User: The target is a CheY chemotaxis protein, or CheY-like receiver (REC) domain, from an unclassified Pseudomonas.

Target sequence: MHSLNVLIIEEHPAQVLHLHQALNACGVFNVRVAEGVTALAQALKGGWAPDIALVDSRCDRTLVGALLEYPPQMSLIVRGEGRASPLELKARKEGIRVLGTLPLQPATRPLHAMLEHYRQTTPRAPKG

Starting minibinder: DEAYKALLSFAREIKEEFPNARIELFRVKEDDKIKLYAAIYLGNKIYIFQAKGKKMRLVAEKLR

This is the structural model for those sequences.
Amino acid sequence: MHSLNVLIIEEHPAQVLHLHQALNACGVFNVRVAEGVTALAQALKGGWAPDIALVDSRCDRTLVGALLEYPPQMSLIVRGEGRASPLELKARKEGIRVLGTLPLQPATRPLHAMLEHYRQTTPRAPKG
Amino acid sequence: DEAYKALLSFAREIKEEFPNARIELFRVKEDDKIKLYAAIYLGNKIYIFQAKGKKMRLVAEKLR
């Protein structure tokens, strides 16, 4: 868990804090946040590549579009609408793996289970 | 102004969501500009947000 790079795509600051706390409780400490397109570009600087993006399904389409232009090695967890949301369908059409869907305020256990599933199904060498 | 209003609104939102959080608001003069920040003490962590126009951006997180 400690080697995972997780990107939070979220426009609401209290949700950012909640998600950051939940990820830390799961043992994820390499966390970056983007609340808009400028912040997204900043978060991806320096060769930092997200393994997983936690995306609020209600985020602006421009921000989501910019995210989906980045490397296809990233997997998504969609927050919000639990069914074949437009974001989930678009991501799959672009060849981006969608690990699943969580509520907007996910409990730590479901989040941890999804992260563990990623680890067990994604054979990737640890970074540094 | 808008940055100050964003900072106050953010502080209220955080306190409602995290009642046990300690919130410190502060400003720093950098390059002849006043920058507005909030430090959120929650658990063993400190989260530093900066007011950017109408938005709050997380700019640092540290162990307490």

Model: All structures and binding changes here come from computer predictions, not measurements.

User: Is predicted binding worse or better with L42M in the binder?

Model: Worse. Position 42, on the binder's second strand, trades a branched side chain for a more flexible one. Neither version docks convincingly, so contacts cannot explain the drop. The starting design remains the template on which swaps are made.

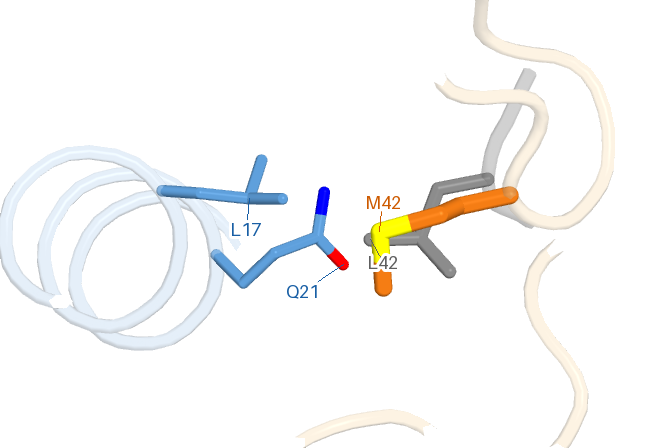
L42M near target L17 and Q21, with the old side chain gray, the new one orange and target residues blue. Here and below, any dashes link polar atoms that lie close in one sampled model; the description keeps to bonds found in a majority of the models.

User: Does K45Y give the target a stronger predicted partner than the template?

Model: Yes, a stronger one, and a well-defined pose emerges. Y45, on the binder's third strand, lies against H20 and N24 of a target helix and hydrogen-bonds to N24. Either these contacts or the removal of lysine's charge could be helping. K45Y enters the template.

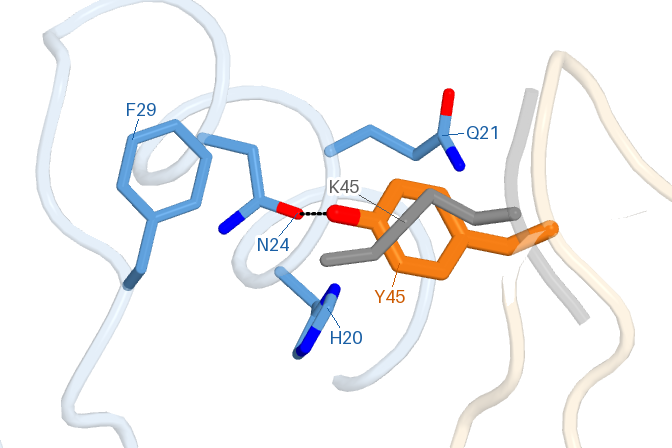
K45Y with target H20, Q21, N24 and F29.

User: Does L42Q leave the predicted affinity intact?

Model: No, it drops sharply. The binder's L42 nestles against target L17 and Q21, whereas the glutamine version has no reliable placement. A polar amide is probably a poor cover for the target's hydrophobic L17. L42 stays.

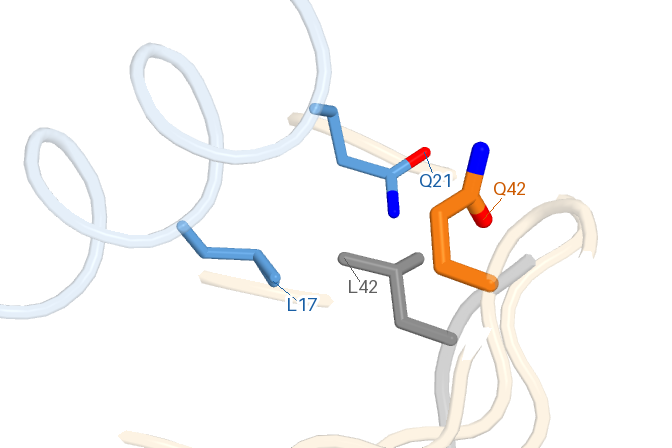
L42Q with target L17 and Q21.

User: What's the modelled binding outcome of F18V?

Model: A large improvement. In the loop after the binder's helix, F18 contacts target A14, L17 and H18. Valine keeps A14 and H18, and the backbone of binder E17 gains a hydrogen bond to H18. The smaller side chain may let the binder settle closer. F18V is carried forward.

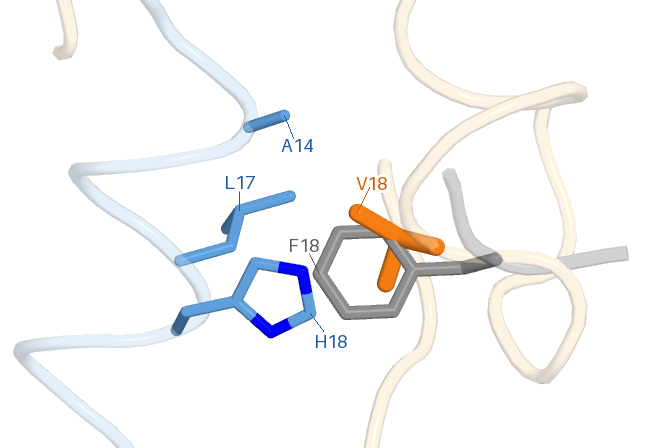
F18V with target A14, L17 and H18.

User: Is the E61I variant worth synthesizing if my goal is tighter binding?

Model: Likely yes, as it is predicted to bind better. E61, on the binder's fourth strand, only grazes target H20 and V31. Isoleucine packs against H20, and binder V18 now reaches target L17. A nonpolar side chain plausibly suits the histidine ring here better than a carboxylate, which prefers water. The template takes E61I.

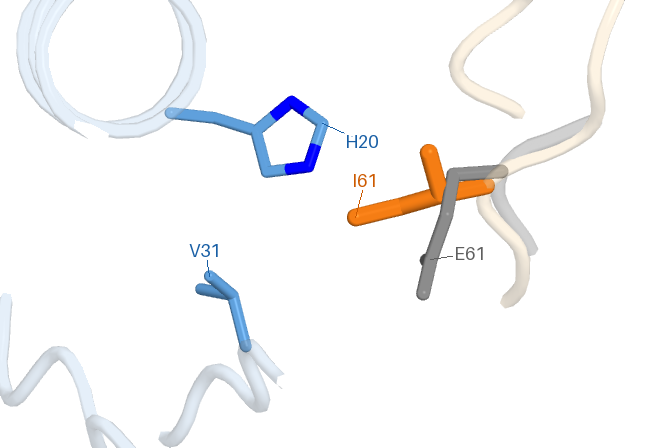
E61I with target H20 and V31.

User: Is predicted binding worse or better with R64Q?

Model: Neither; it is about unchanged. This is the binder's last residue, and neither side chain makes lasting contact with the target. The template keeps R64.

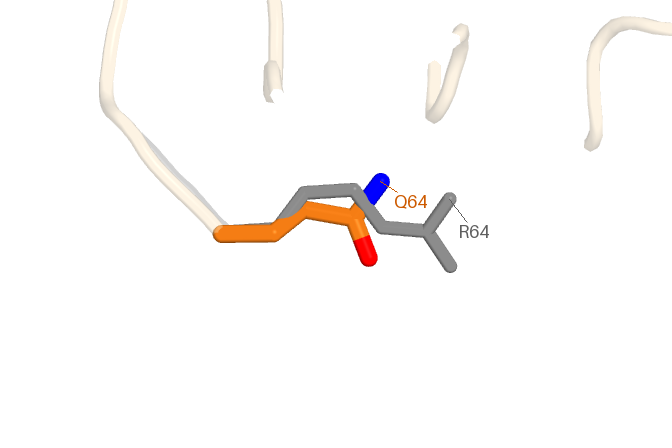
R64Q, with no target residue close enough to draw.

User: Is I14T expected to make a stronger partner?

Model: No, a weaker one. I14, in the binder's helix, rests on target P13 and A14, while threonine only brushes L17. Binder E13 also loses its hold on A14, and binder V18 leaves L17. Threonine is probably too small and polar for this nonpolar patch, so I14 stays.

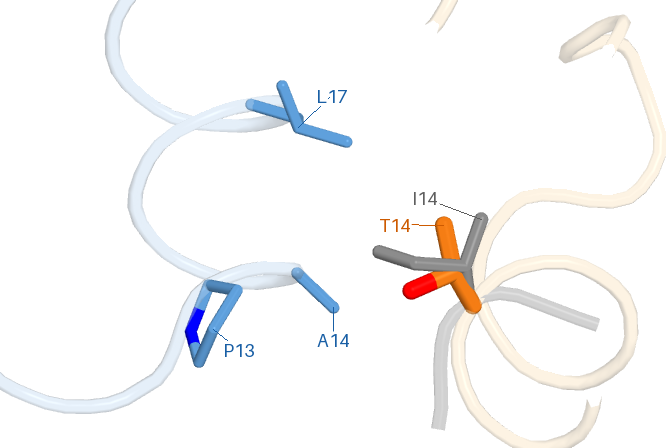
I14T with target P13, A14 and L17.

User: Does the computed affinity survive E13D?

Model: Yes, it is essentially intact. E13, in the binder's helix, packs against target A14 and hydrogen-bonds to its backbone, and the shorter aspartate does neither. Binder L42 also slips off target L17, and binder R57 off target E35. These contacts seem individually dispensable. The template is unchanged.

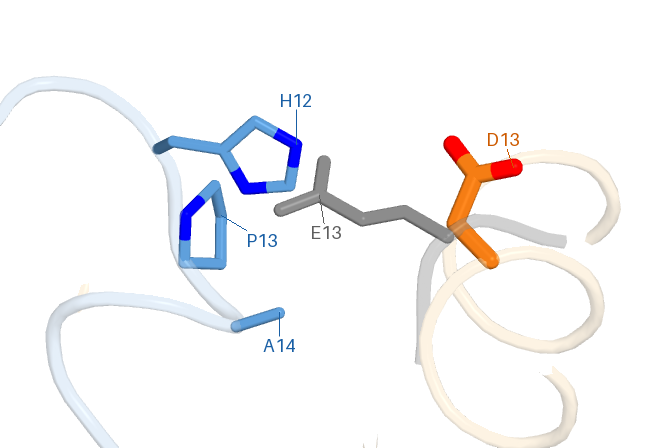
E13D with target H12, P13 and A14.

User: What's the predicted outcome of E13K, E17D, Y47W and F49H together?

Model: A large reduction. On the binder's third strand, Y47 packs against target L17 and H20 and hydrogen-bonds to H20 and Q21. Tryptophan contacts V16, L17 and H20 but loses those bonds. Binder F49 covers target P13 and L17, whereas histidine only skims P13. In the binder's helix, K13 loses target A14, while D17 keeps glutamate's contacts. Binder Y45 also gives up its bond to target N24.

The missing hydroxyl at 47 and the more polar ring at 49 are plausible causes, but no swap can be singled out. None is kept.

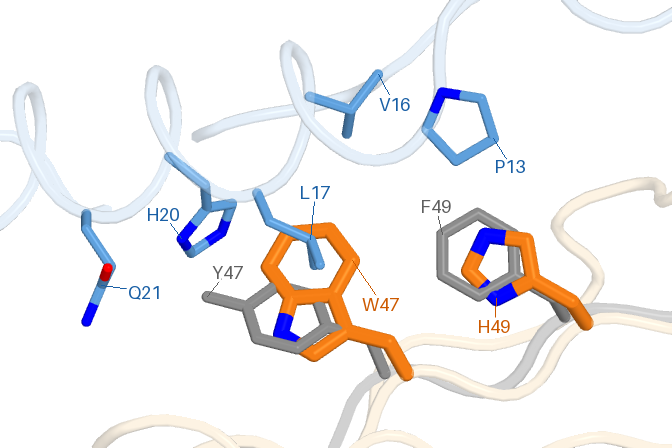
Y47W and F49H with target P13, V16, L17, H20 and Q21.

User: Would I40V be worth making for tighter binding?

Model: Probably not; predicted binding looks unchanged. On the binder's second strand, both side chains sit just at the edge of target L17, so removing a methyl group changes little. The template retains I40.

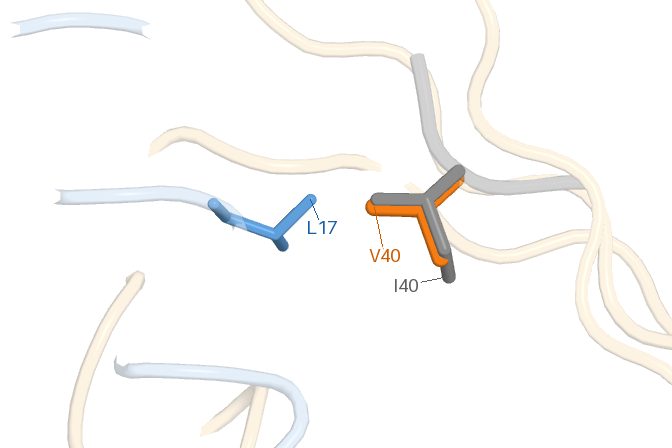
I40V with target L17.

User: Is modelled binding worse or better with Y45S?

Model: Neither. Serine gives up tyrosine's packing and hydrogen bond, only lightly touching target H20, Q21 and N24. Binder E13 and V18 also lose contact with target A14 and L17, respectively. The ring appears unnecessary in this template, so the earlier gain may owe something to removing lysine. Y45 remains in the template.

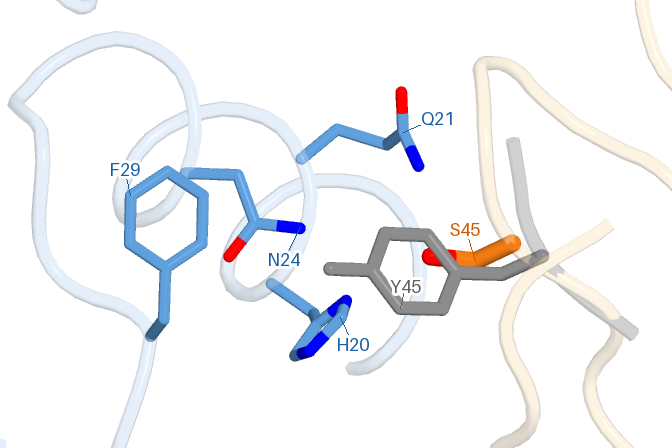
Y45S with target H20, Q21, N24 and F29.

User: Do E13D, V28A, D32G and L63V together give a stronger predicted partner?

Model: No, an equivalent one. Binder positions 28 and 63, on strands, and 32, in a loop, have no persistent target contact before or after. D13 again lets go of target A14. Binder E17 gains a hydrogen bond to target H12, while binder I14 and L42 lose their packing on P13 and L17, respectively. The template stands.

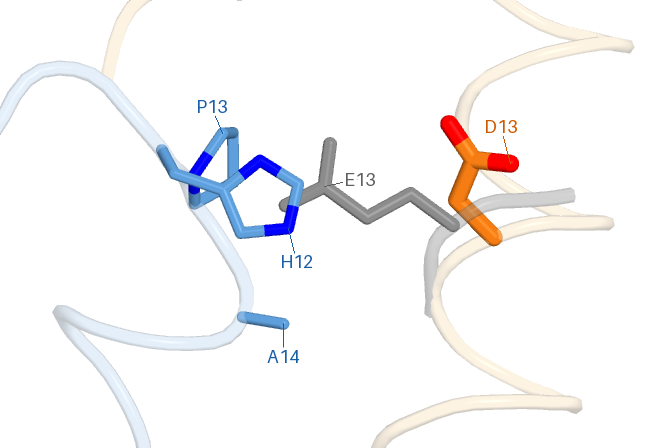
E13D with target H12, P13 and A14.

User: Do I14F, E17Y, L42H and Y47L leave the predicted affinity intact?

Model: No, it falls steeply, and the binder no longer finds a dependable pose. All the replaced residues contact the target helix: I14 and E17 around target A14, and L42 and Y47 around target L17 and Q21. Larger rings on the binder's helix may crowd the fit, histidine adds polarity at 42, and leucine cannot make Y47's hydrogen bonds. Their effects cannot be separated, and all are dropped.

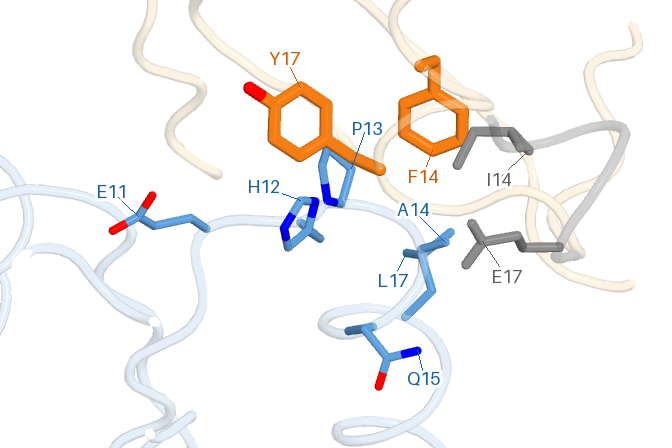
E17Y and I14F, laid onto the earlier design's pose, with target E11, H12, P13, A14, Q15 and L17.

User: What's the computed binding outcome of E13S, E17I, I40T and Y45N?

Model: An improvement. In the binder's helix, I17 keeps glutamate's packing on target A14, loses the backbone bond to H18, and reaches Q15 and Q105. S13 only grazes target H12 and A14. On the strands, T40 sits more firmly on target L17 than isoleucine does, and N45 trades tyrosine's contacts for a hydrogen bond to target Q21. The backbone of binder L58 also bonds to target E35, while binder I14, V18 and R57 each shed some contact.

The broader packing at 17 and the bond from 45 may both help, but the credit belongs to the set, which becomes the template.

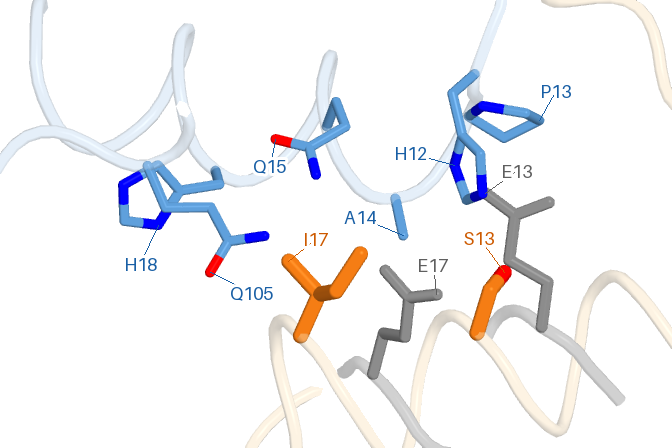
E17I and E13S with target H12, P13, A14, Q15, H18 and Q105.

User: Is a variant with F10L, L42W, Y47S and F49H worth synthesizing for tighter binding?

Model: No, it is predicted to bind far worse, and in a different pose. In the template, F10 on the binder's helix and F49 cover target P13, while L42, Y47 and F49 surround target L17. None of the replacements holds steady contact with the target. Dismantling this cluster probably displaces the binder, though no swap is isolated. The template stays as it is.

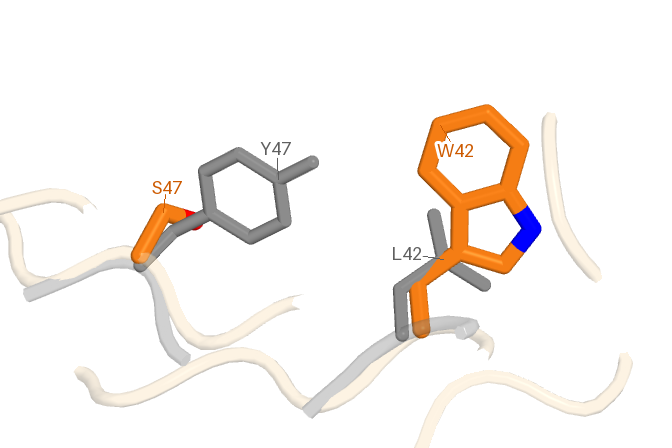
Y47S and L42W, with the old binder laid onto the new pose and no target residue close enough to draw.

User: Is predicted binding worse or better with V18L?

Model: Worse. Leucine adds target A14 to valine's contacts with L17 and H18, and binder I14 regains target P13. However, binder I17 loses target Q15 and Q105, and binder L42 loses L17. Like phenylalanine, leucine may be too bulky for this loop, pushing other residues out of place. V18 stays.

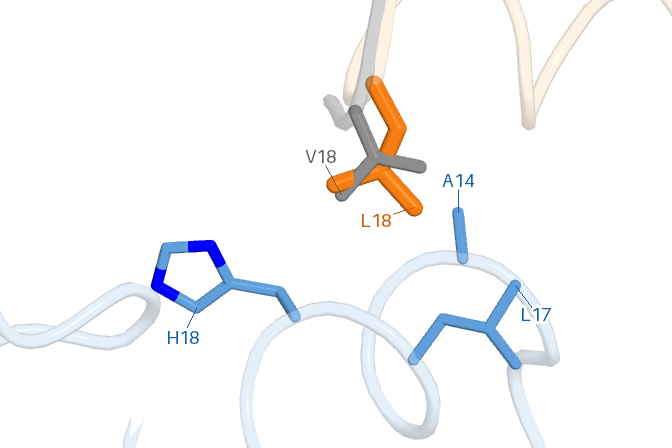
V18L with target A14, L17 and H18.

User: Which design is best overall, and what does this target want from a binder?

Model: The best carries E13S, E17I, F18V, I40T, K45N and E61I relative to the start. It is predicted to bind far better, with a confidently modelled interface.

Its sequence is: DEAYKALLSFARSIKEIVPNARIELFRVKEDDKIKLYAATYLGNNIYIFQAKGKKMRLVAIKLR

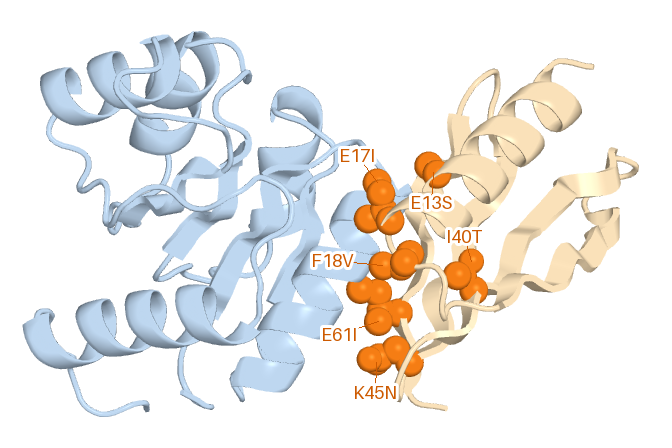
The final complex, with the target pale blue, the binder pale orange and side chains that differ from the start as orange spheres.

The predictions favor a largely nonpolar surface fitted around the target helix from P13 to N24. Binder L42, Y47 and F49 surround target L17, joined by V18 and T40. Binder F10 and F49 cover target P13, I14 and I17 cover A14, and I61 rests on H20. Single swaps support leucine at 42, isoleucine at 14 and 61, and compact valine at 18. The case for I17, T40 and the aromatics at 10, 47 and 49 rests on combined swaps and contacts.

Polar contacts border this core. Target Q21 hydrogen-bonds to binder Y47, N45 and the L42 backbone, and Y47 also bonds to H20. Farther out, binder K55 forms a salt bridge with target E11, and L58 packs on target V33 while its backbone bonds to E35, though no round varies either residue.

The predictions favor uncharged side chains at binder position 45 over lysine, and leave some freedom at 13, 28, 32, 63 and 64. They argue against extra bulk at 18, threonine at 14, methionine or glutamine at 42, and replacing several residues of the cluster around target L17 at once.